Scientist: The target is Autophagy-related protein 27 (ATG27) from Vanderwaltozyma polyspora: LKCANNRVLRKYHIDKHSAKKSVARDTPPSKTTEKWYVNPCEEHPADDIYDGCDKSDDICGIVMVDLPVFNKDPFVIKRIEATDMASFTATEESNALVLRYTGISWGQNMVAANIRYFCDKNSNEDEITSSIWANNDISIIIKGPSGCKK

The starting antibody Fv is: VH: QVQLVQSGAEVKKPGSSVKVSCKASGYTFTDYWMNWVRQAPGQGLEWIGQIYPGDSDTRYNAKFQGRVTITVDKSTTTAYMELSSLRSEDTAVYFCARLEVEGVTEAFDIWGQGTTVTVSS VL: DIQMTQSPSSLSASVGDRVTITCKASQSIRSNLNWYQQKPGKAPKFLIYFASSLQSGVPDRFSGSGSGTDFTLTISSLQPEDFATYFCQQWYSMPYTFGQGTKLEIK

This is the structural model for those sequences.
């Protein structure tokens, strides 16, 4: 009942959706790929999630480097996973539903994640529109039905 | 001091109804789910249902759907559970319990003292 | 509905003993399990949430462990006030369900 009884989340359609996105950047001589999966209520896991993520993850983030000139396999340089065990809060800001996870392990470092949901009544799916690192925190913006009040 | 104080014991005939009250004090009544749980003699605990007093969002265990009604009175910070069409197997101690939800965790952190309901002919 | 099965149904032990009570879920509930203590004629008292986290004010001789389907409550050095019945409770899915209880008696 992860989201059903939460004072904030119970007012939103967040329990019916997950979101994922893969973003590639040219970073010569390499190629960098960021893969994100967000499913905070665990009720609608994606059928096809990225290698290194678990369907039980609330947040999974994988940053990979590919060196195609050298014919080497891609390798991970960053991995973030948050589950039920991470510190978790839900709040409302002026026009967004905000989930904050703290205490996420990244090697020997601790990071936080902020997931901001904005309502898009014209979409049937949640879309990750931004993923930005700042001060060892990851900020993810999602637009879609999950950010809309019931 | 956070506390839940329930109404007194009831003796009822089969086919009748009982309404148990639970007076909350020491916390913001509208911010916490209020639950009802019963314990038959020599048996374990059985969840009946819950209500969110802030907007009266109400959920029931399917086993009791159609016989139970959970309500609140915000002005008196009191929750009620009414069970109808009573049978002898409804004989139990009935508890109200506050559900604490912090982040993703849930726990019944505060319980009423219990109300004994005896159904006999 | 998720069935919660406790073992043993009753247990006799002496002051100072280490006791272990187990709780098994009929399907994975991850770590969404709580423990409660109930003394005769009283309401249950909340002890442990999220399988292993102690509630404030609970003595540190109590501990919980487990995930998935198998969980344990341990009292490391039994005290006279620990005589009670102990219940596990899952909050993974509705309806909330409880174990049938383990009665702890002092020899």
């Amino acid at each position: 009942l992860k989201c059903a009884n939460n004072r904030v989340l119970r007012k939103y359609h967040i329990d019916k959706h997950s979101a994922k996105k893969s973003v590639a950047r040219d970073t010569p001589p390499s190629k960098t790929t960021e893969k994100w999966y967000v499913n905070p209520c665990e009720e609608h896991p994606a059928d096809d999630i990225y290698d290194g993520c678990d369907k039980s993850d609330d947040i999974c983030g994988i940053v990979m480097v590919d060196l195609p000139v050298f014919n080497k396999d891609p390798f991970v340089i960053k991995r973030i996973e948050a589950t039920d065990m991470a510190s978790f809060t839900a709040t409302e800001e002026s026009n967004a539903l905000v989930l904050r996870y703290t205490g996420i392990s990244w090697g020997q470092n601790m990071v936080a994640a902020n997931i901001r949901y904005f309502c898009d009544k014209n979409s049937n799916e949640d879309e990750i529109t931004s993923s930005i690192w700042a001060n060892n925190d990851i900020s993810i913006i999602i637009k879609g039905p999950s950010g809309c009040k019931k | 001091q956070v506390q839940l104080v329930q109404s007194g014991a009831e003796v009822k005939k089969p086919g009748s109804s009982v309404k148990v009250s639970c007076k909350a004090s020491g916390y913001t009544f509208t911010d916490y789910w209020m639950n009802w749980v019963r314990q038959a003699p020599g048996q374990g605990l059985e969840w009946i249902g819950q209500i969110y007093p802030g907007d009266s969002d109400t959920r029931y265990n399917a086993k009791f759907q159609g016989r139970v009604t959970i309500t609140v009175d915000k002005s008196t910070t009191t929750a009620y559970m009414e069970l109808s069409s009573l049978r002898s197997e409804d004989t139990a101690v009935y508890f109200c319990a506050r559900l604490e939800v912090e982040g993703v965790t849930e726990a019944f952190d505060i319980w009423g003292q219990g109300t004994t309901v005896t159904v006999s002919s | 509905d998720i069935q919660m099965t406790q073992s043993p149904s009753s247990l006799s032990a002496s002051v100072g003993d280490r006791v272990t009570i187990t709780c098994k879920a009929s399907q994975s509930i991850r770590s969404n399990l709580n423990w409660y203590q109930q003394k005769p004629g009283k309401a249950p008292k909340f002890l442990i949430y999220f399988a292993s986290s102690l509630q404030s004010g609970v003595p540190d001789r109590f501990s919980g462990s487990g995930s998935g389907t198998d969980f344990t409550l341990t009292i490391s050095s039994l005290q006279p006030e620990d005589f009670a019945t102990y219940f596990c409770q899952q909050w993974y899915s509705m309806p909330y369900t409880f174990g049938q209880g383990t009665k702890l008696e002092i020899k």

Every structure and every effect on binding described here is computed, not measured.

The first step pairs L:N32K in CDR-L1 with L:M94L in CDR-L3, where H: and L: mark the sequentially numbered heavy and light chains and target residues have no prefix. What happens?

Colleague: The predicted effect is neutral, so the starting design remains the baseline. L:N32 only grazes D84, whereas lysine rests against it and forms salt bridges with both E42 and D84. Leucine sits against target L1 much as methionine does. Elsewhere, H:D31 trades its backbone hydrogen bond to R7 for a salt bridge, and H:L99 and H:V101 lose their packing against N5. Gains and losses may cancel.

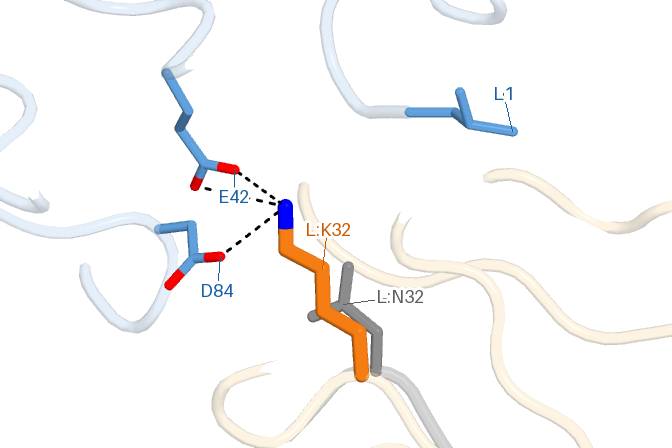
L:N32K near target L1, E42 and D84, with the old side chain gray, the new one orange and target residues blue. The close-ups each come from a single predicted structure, whose polar contacts are dashed; only those that persist from model to model count as bonds in the text.

Scientist: What about H:G103L, in CDR-H3?

Colleague: That swap is expected to hurt badly, and it is dropped. The glycine lightly brushes N6 and F88, but with leucine the antibody cannot be placed reliably on the target. There are no dependable new contacts to explain why.

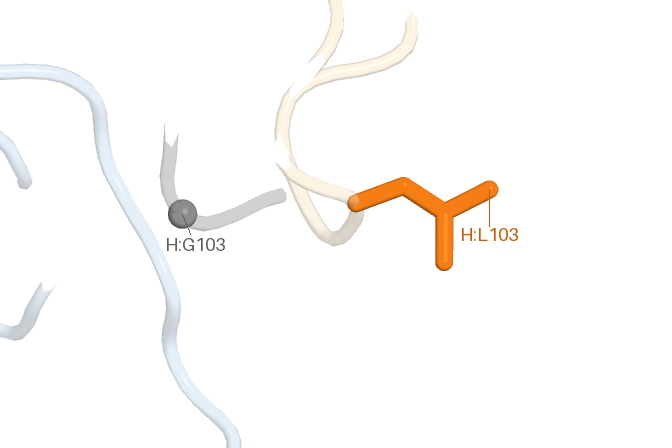
H:G103L, with the previous binder laid onto the new pose.

Scientist: Suppose we combine H:Y32Q in CDR-H1 with L:W91F in CDR-L3.

Colleague: By the model, binding is about as likely as before, and the baseline stays. H:Y32 has only a marginal contact with R7, and glutamine finds no steady partner. L:W91 hydrogen-bonds to target L1 backbone to backbone, which presumably explains why phenylalanine can keep the bond. H:D31 loses its backbone bond to R7, and H:L99 and H:V101 stop packing against N5, at little apparent cost.

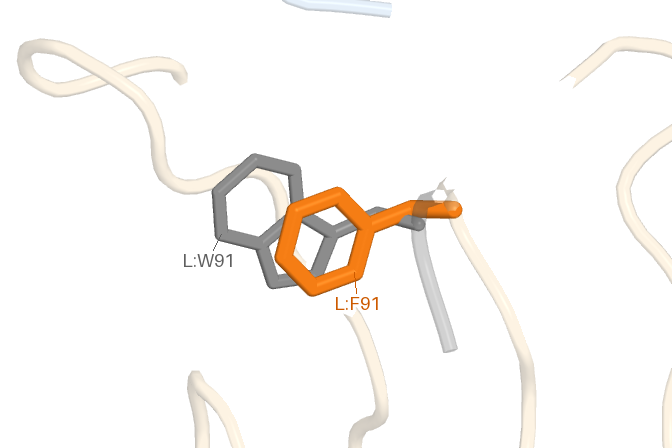
A close-up of the L:W91F swap.

Scientist: How does L:F50K in CDR-L2 fare together with L:W91Y?

Colleague: The predicted effect is positive, and both swaps enter the baseline. L:F50 lies against D84 and M85. Lysine gives up M85, stays against D84 and adds a hydrogen bond to its backbone. A positively charged donor plausibly suits this acidic spot better than a nonpolar ring. L:Y91 keeps the backbone bond to target L1. The visible change is at the lysine, but the swaps arrive together, so neither can take sole credit.

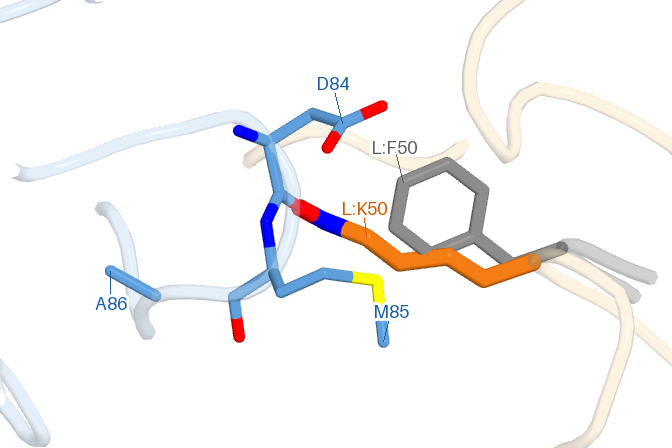
L:F50K with target D84, M85 and A86.

Scientist: From that baseline, what do H:D55S in CDR-H2 and L:K50F do?

Colleague: They make the antibody far less likely to bind, by the model, and neither is kept. In the baseline, H:D55 forms a salt bridge with R10 and L:K50 bonds to the D84 backbone. Serine lacks the charge for the first interaction, and phenylalanine lacks the donor for the second. No trustworthy pose emerges, and the two effects cannot be separated.

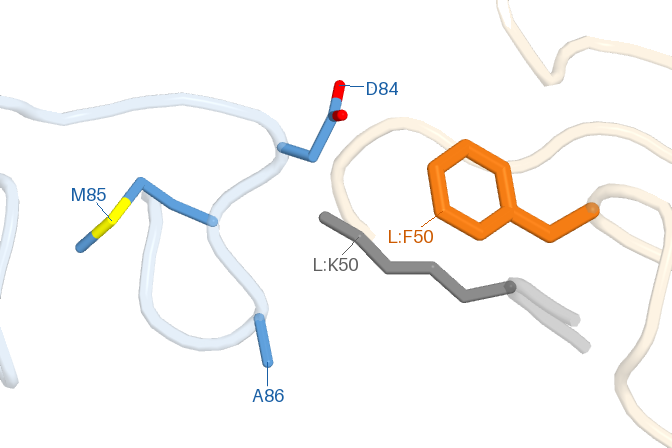
L:K50F beside target D84, M85 and A86.

Scientist: And H:G103Y, on its own?

Colleague: It is expected to make little difference, so glycine stays. Tyrosine spreads over S87, F88 and T89, while H:Y52 gains contact with R7 and L:R30 bonds to the E42 backbone. In exchange, H:R59 loses its packing against A4, and L:Y91 and L:Y92 lose their backbone bonds to target L1. Since this large ring is tolerated, bulk alone seems a poor explanation for the leucine result, though the baselines differ.

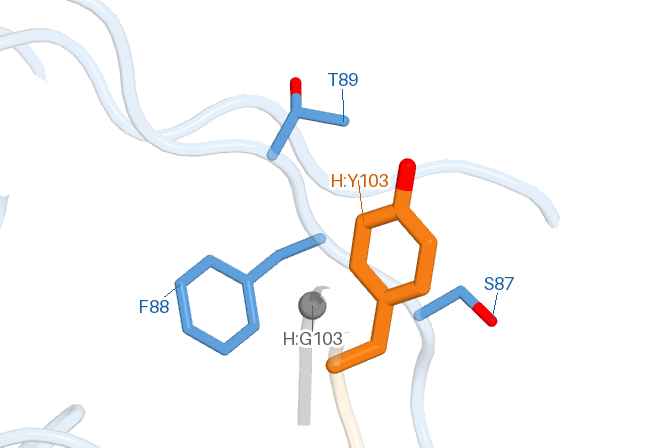
H:G103Y with target S87, F88 and T89.

Scientist: What if the step is H:D55N with L:K50F?

Colleague: The predicted effect is strongly negative, leaving the baseline as it is. Asparagine has nearly the shape of aspartate but cannot form the salt bridge with R10, and the lysine that bonds to D84 is gone again. The modelled complex is too uncertain to show what replaces those contacts.

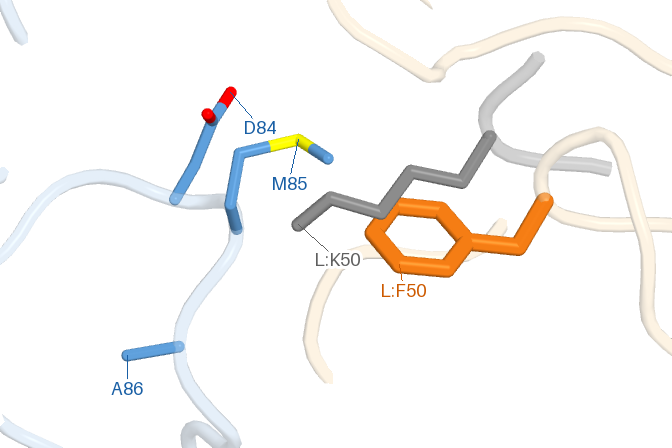
The L:K50F swap, shown with target D84, M85 and A86.

Scientist: And H:D55R with L:K50F?

Colleague: This pair is also expected to hurt greatly and is set aside. Arginine puts a positive charge where aspartate pairs with R10, so repulsion is plausible, although no reliable pose shows it. The starting design docks with L:F50, which suggests that losing the aspartate matters in all three pairs. Still, none of them changes H:D55 alone.

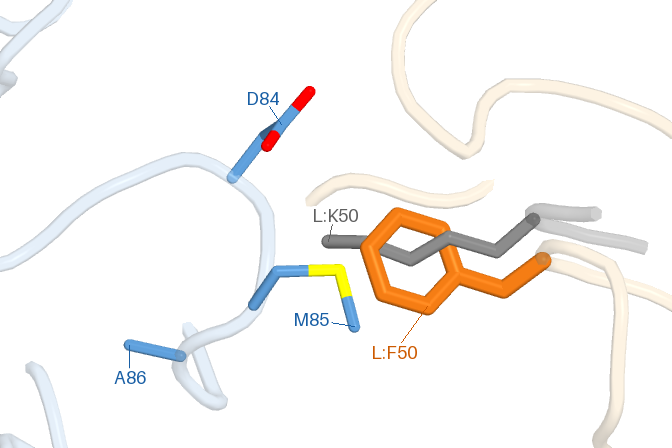
Target D84, M85 and A86 around L:K50F.

Scientist: What does H:V104F do in CDR-H3?

Colleague: It is expected to help, and it joins the baseline. Valine contacts K2 and F88. Phenylalanine keeps both and also reaches D58, T83, D84, A86 and Y101. The ring probably fills space that valine leaves open, with F88 and Y101 as aromatic neighbours. L:Y91 and L:Y92 lose their backbone bonds to target L1, but the broader packing appears to outweigh that.

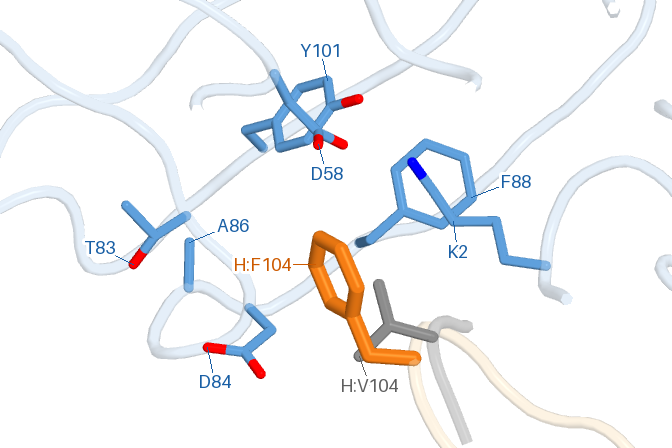
H:V104F among target K2, D58, T83, D84, A86, F88 and Y101.

Scientist: Back in CDR-L1, how does L:N32H compare?

Colleague: Predicted binding is essentially unchanged, and so is the baseline. Asparagine skims D84, and histidine merely skims D84 and target L1. H:D31 gains packing against R7 and L:R30 bonds to the S56 backbone, with no evident benefit.

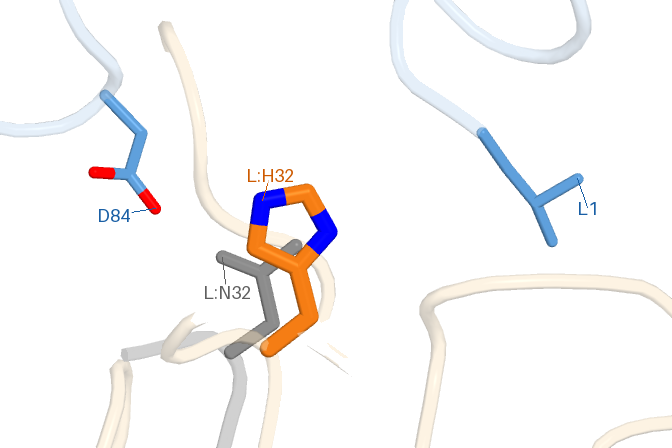
L:N32H with target L1 and D84.

Scientist: And L:N32W?

Colleague: It is expected neither to help nor to hurt, so it is not carried forward. Unlike asparagine, tryptophan presses against D84 and hydrogen-bonds to it. H:D31, H:L99 and H:V101 also gain packing against R7, N5 and N6, respectively. However, L:R30 loses its salt bridge with E42 and its packing against D84. The large ring may win its contact at its neighbour's expense.

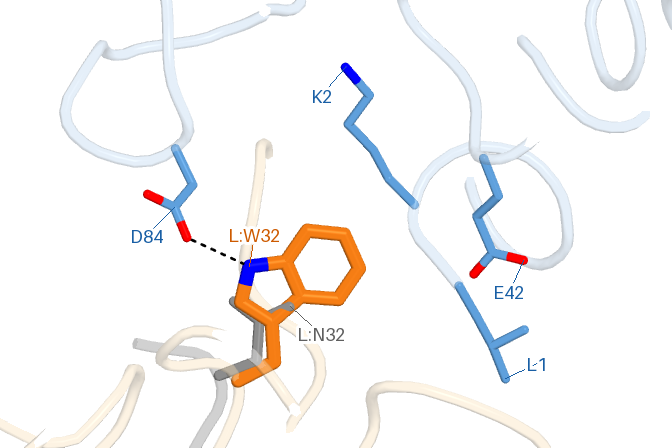
L:N32W with target L1, K2, E42 and D84.

Scientist: What about L:N32Y?

Colleague: By the model, this variant is more likely to bind, and it becomes the baseline. Tyrosine turns the faint contact with D84 into packing and a hydrogen bond, as tryptophan does. L:R30 again loses its packing against D84, but this time it keeps the salt bridge with E42. That may be the difference: the smaller ring engages D84 while leaving the neighbouring charge pair intact.

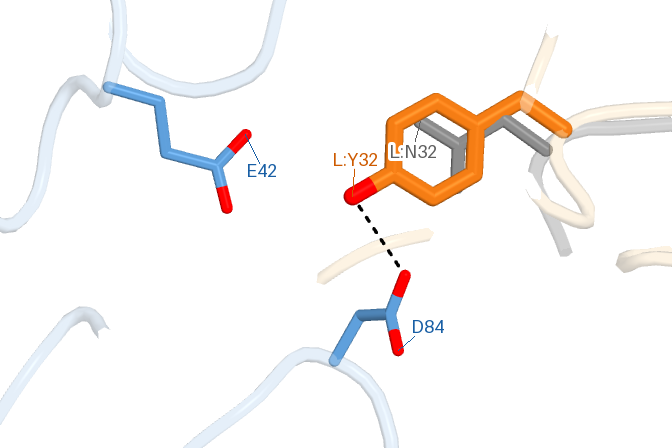
L:N32Y with target E42 and D84.

Scientist: In CDR-H2, what comes of H:R59I?

Colleague: A large negative effect is predicted, so arginine stays. H:R59 lies against A4 and hydrogen-bonds to its backbone and to N5. Isoleucine only grazes R10, and the antibody adopts a different pose. A shorter, nonpolar side chain cannot supply those bonds, which probably help set the antibody's orientation.

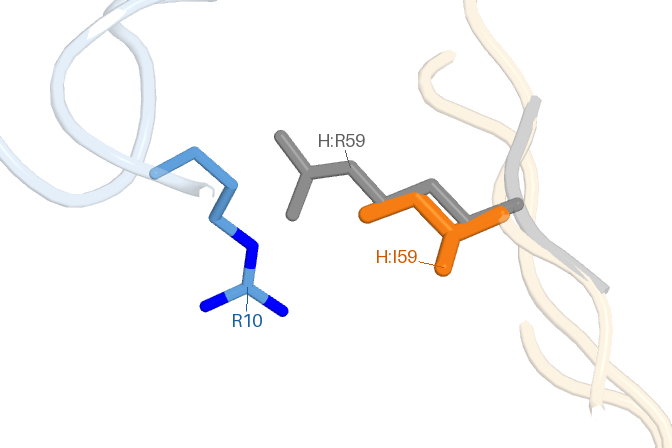
H:R59I and target R10, with the previous binder laid onto the new pose.

Scientist: How about H:E106S in CDR-H3 with L:R30N in CDR-L1?

Colleague: Together they are expected to hurt severely, and the baseline holds. Serine keeps the glutamate's hydrogen bond to N5 but loses its packing against target L1 and N5. L:R30 lies against E42 and forms salt bridges with E42 and D84, whereas asparagine offers only a hydrogen bond to E42. H:W33 also loses contact with R10, and H:F104 with D58 and T83. A new bond from H:Q50 to N5, plus packing of H:L99 against N5 and H:V101 against R7, does not compensate. Lost reach and charge are likely causes, but either swap could dominate.

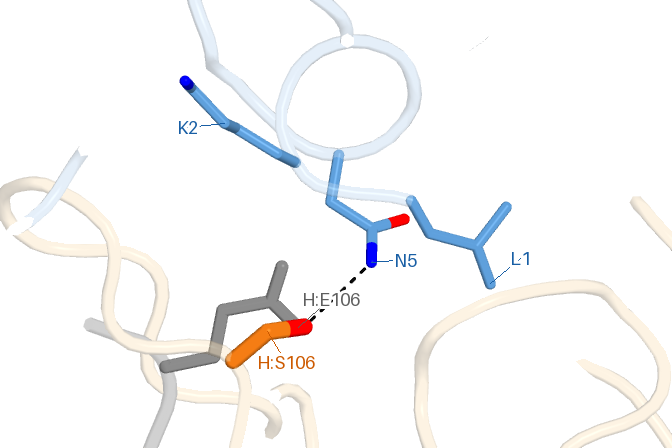
H:E106S with target L1, K2 and N5.

Scientist: Which design comes out best overall?

Colleague: The one carrying L:F50K, L:W91Y, H:V104F and L:N32Y. By the model, it is far more likely to bind than the start, though confidence in its predicted interface is moderate. Its sequence is: VH: QVQLVQSGAEVKKPGSSVKVSCKASGYTFTDYWMNWVRQAPGQGLEWIGQIYPGDSDTRYNAKFQGRVTITVDKSTTTAYMELSSLRSEDTAVYFCARLEVEGFTEAFDIWGQGTTVTVSS VL: DIQMTQSPSSLSASVGDRVTITCKASQSIRSYLNWYQQKPGKAPKFLIYKASSLQSGVPDRFSGSGSGTDFTLTISSLQPEDFATYFCQQYYSMPYTFGQGTKLEIK

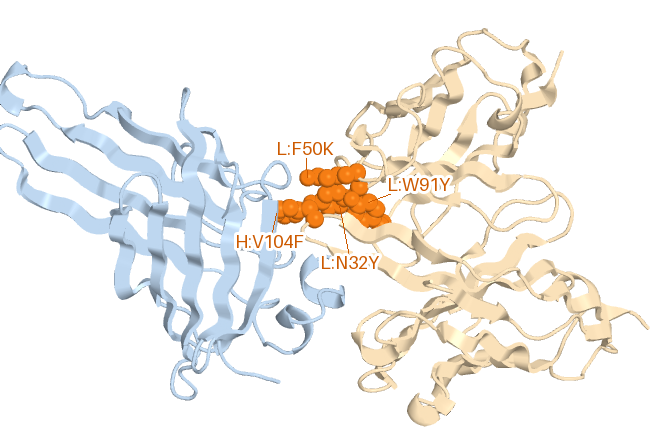
The whole final complex, with the target pale blue, the binder pale orange and side chains that differ from the start as orange spheres.

Scientist: So what does this target want from a binder?

Colleague: Around R10, the predictions favor the acids H:D55 and H:D57, flanked by the rings of H:W33 and H:Y52. Around A4 and N5, they favor hydrogen-bonding partners: H:R59, H:W33, H:E106 and L:Y96. The latter two also cover target L1 alongside L:M94.

At the acidic E42 and D84 patch, they favor positive charge and hydrogen-bond donors, supplied by L:R30, L:Y32 and L:K50, although the lysine's gain is seen only together with L:Y91. In place of L:N32, tyrosine is preferred, while lysine, histidine and tryptophan bring no net gain. The surface around F88 and Y101 suits the aromatic H:F104 better than valine.

The predictions argue against H:R59I and H:G103L, against replacing H:D55 and L:K50 together, and against shortening H:E106 and L:R30 together. A new contact alone is not enough, so weigh it against what the rest of the interface gives up.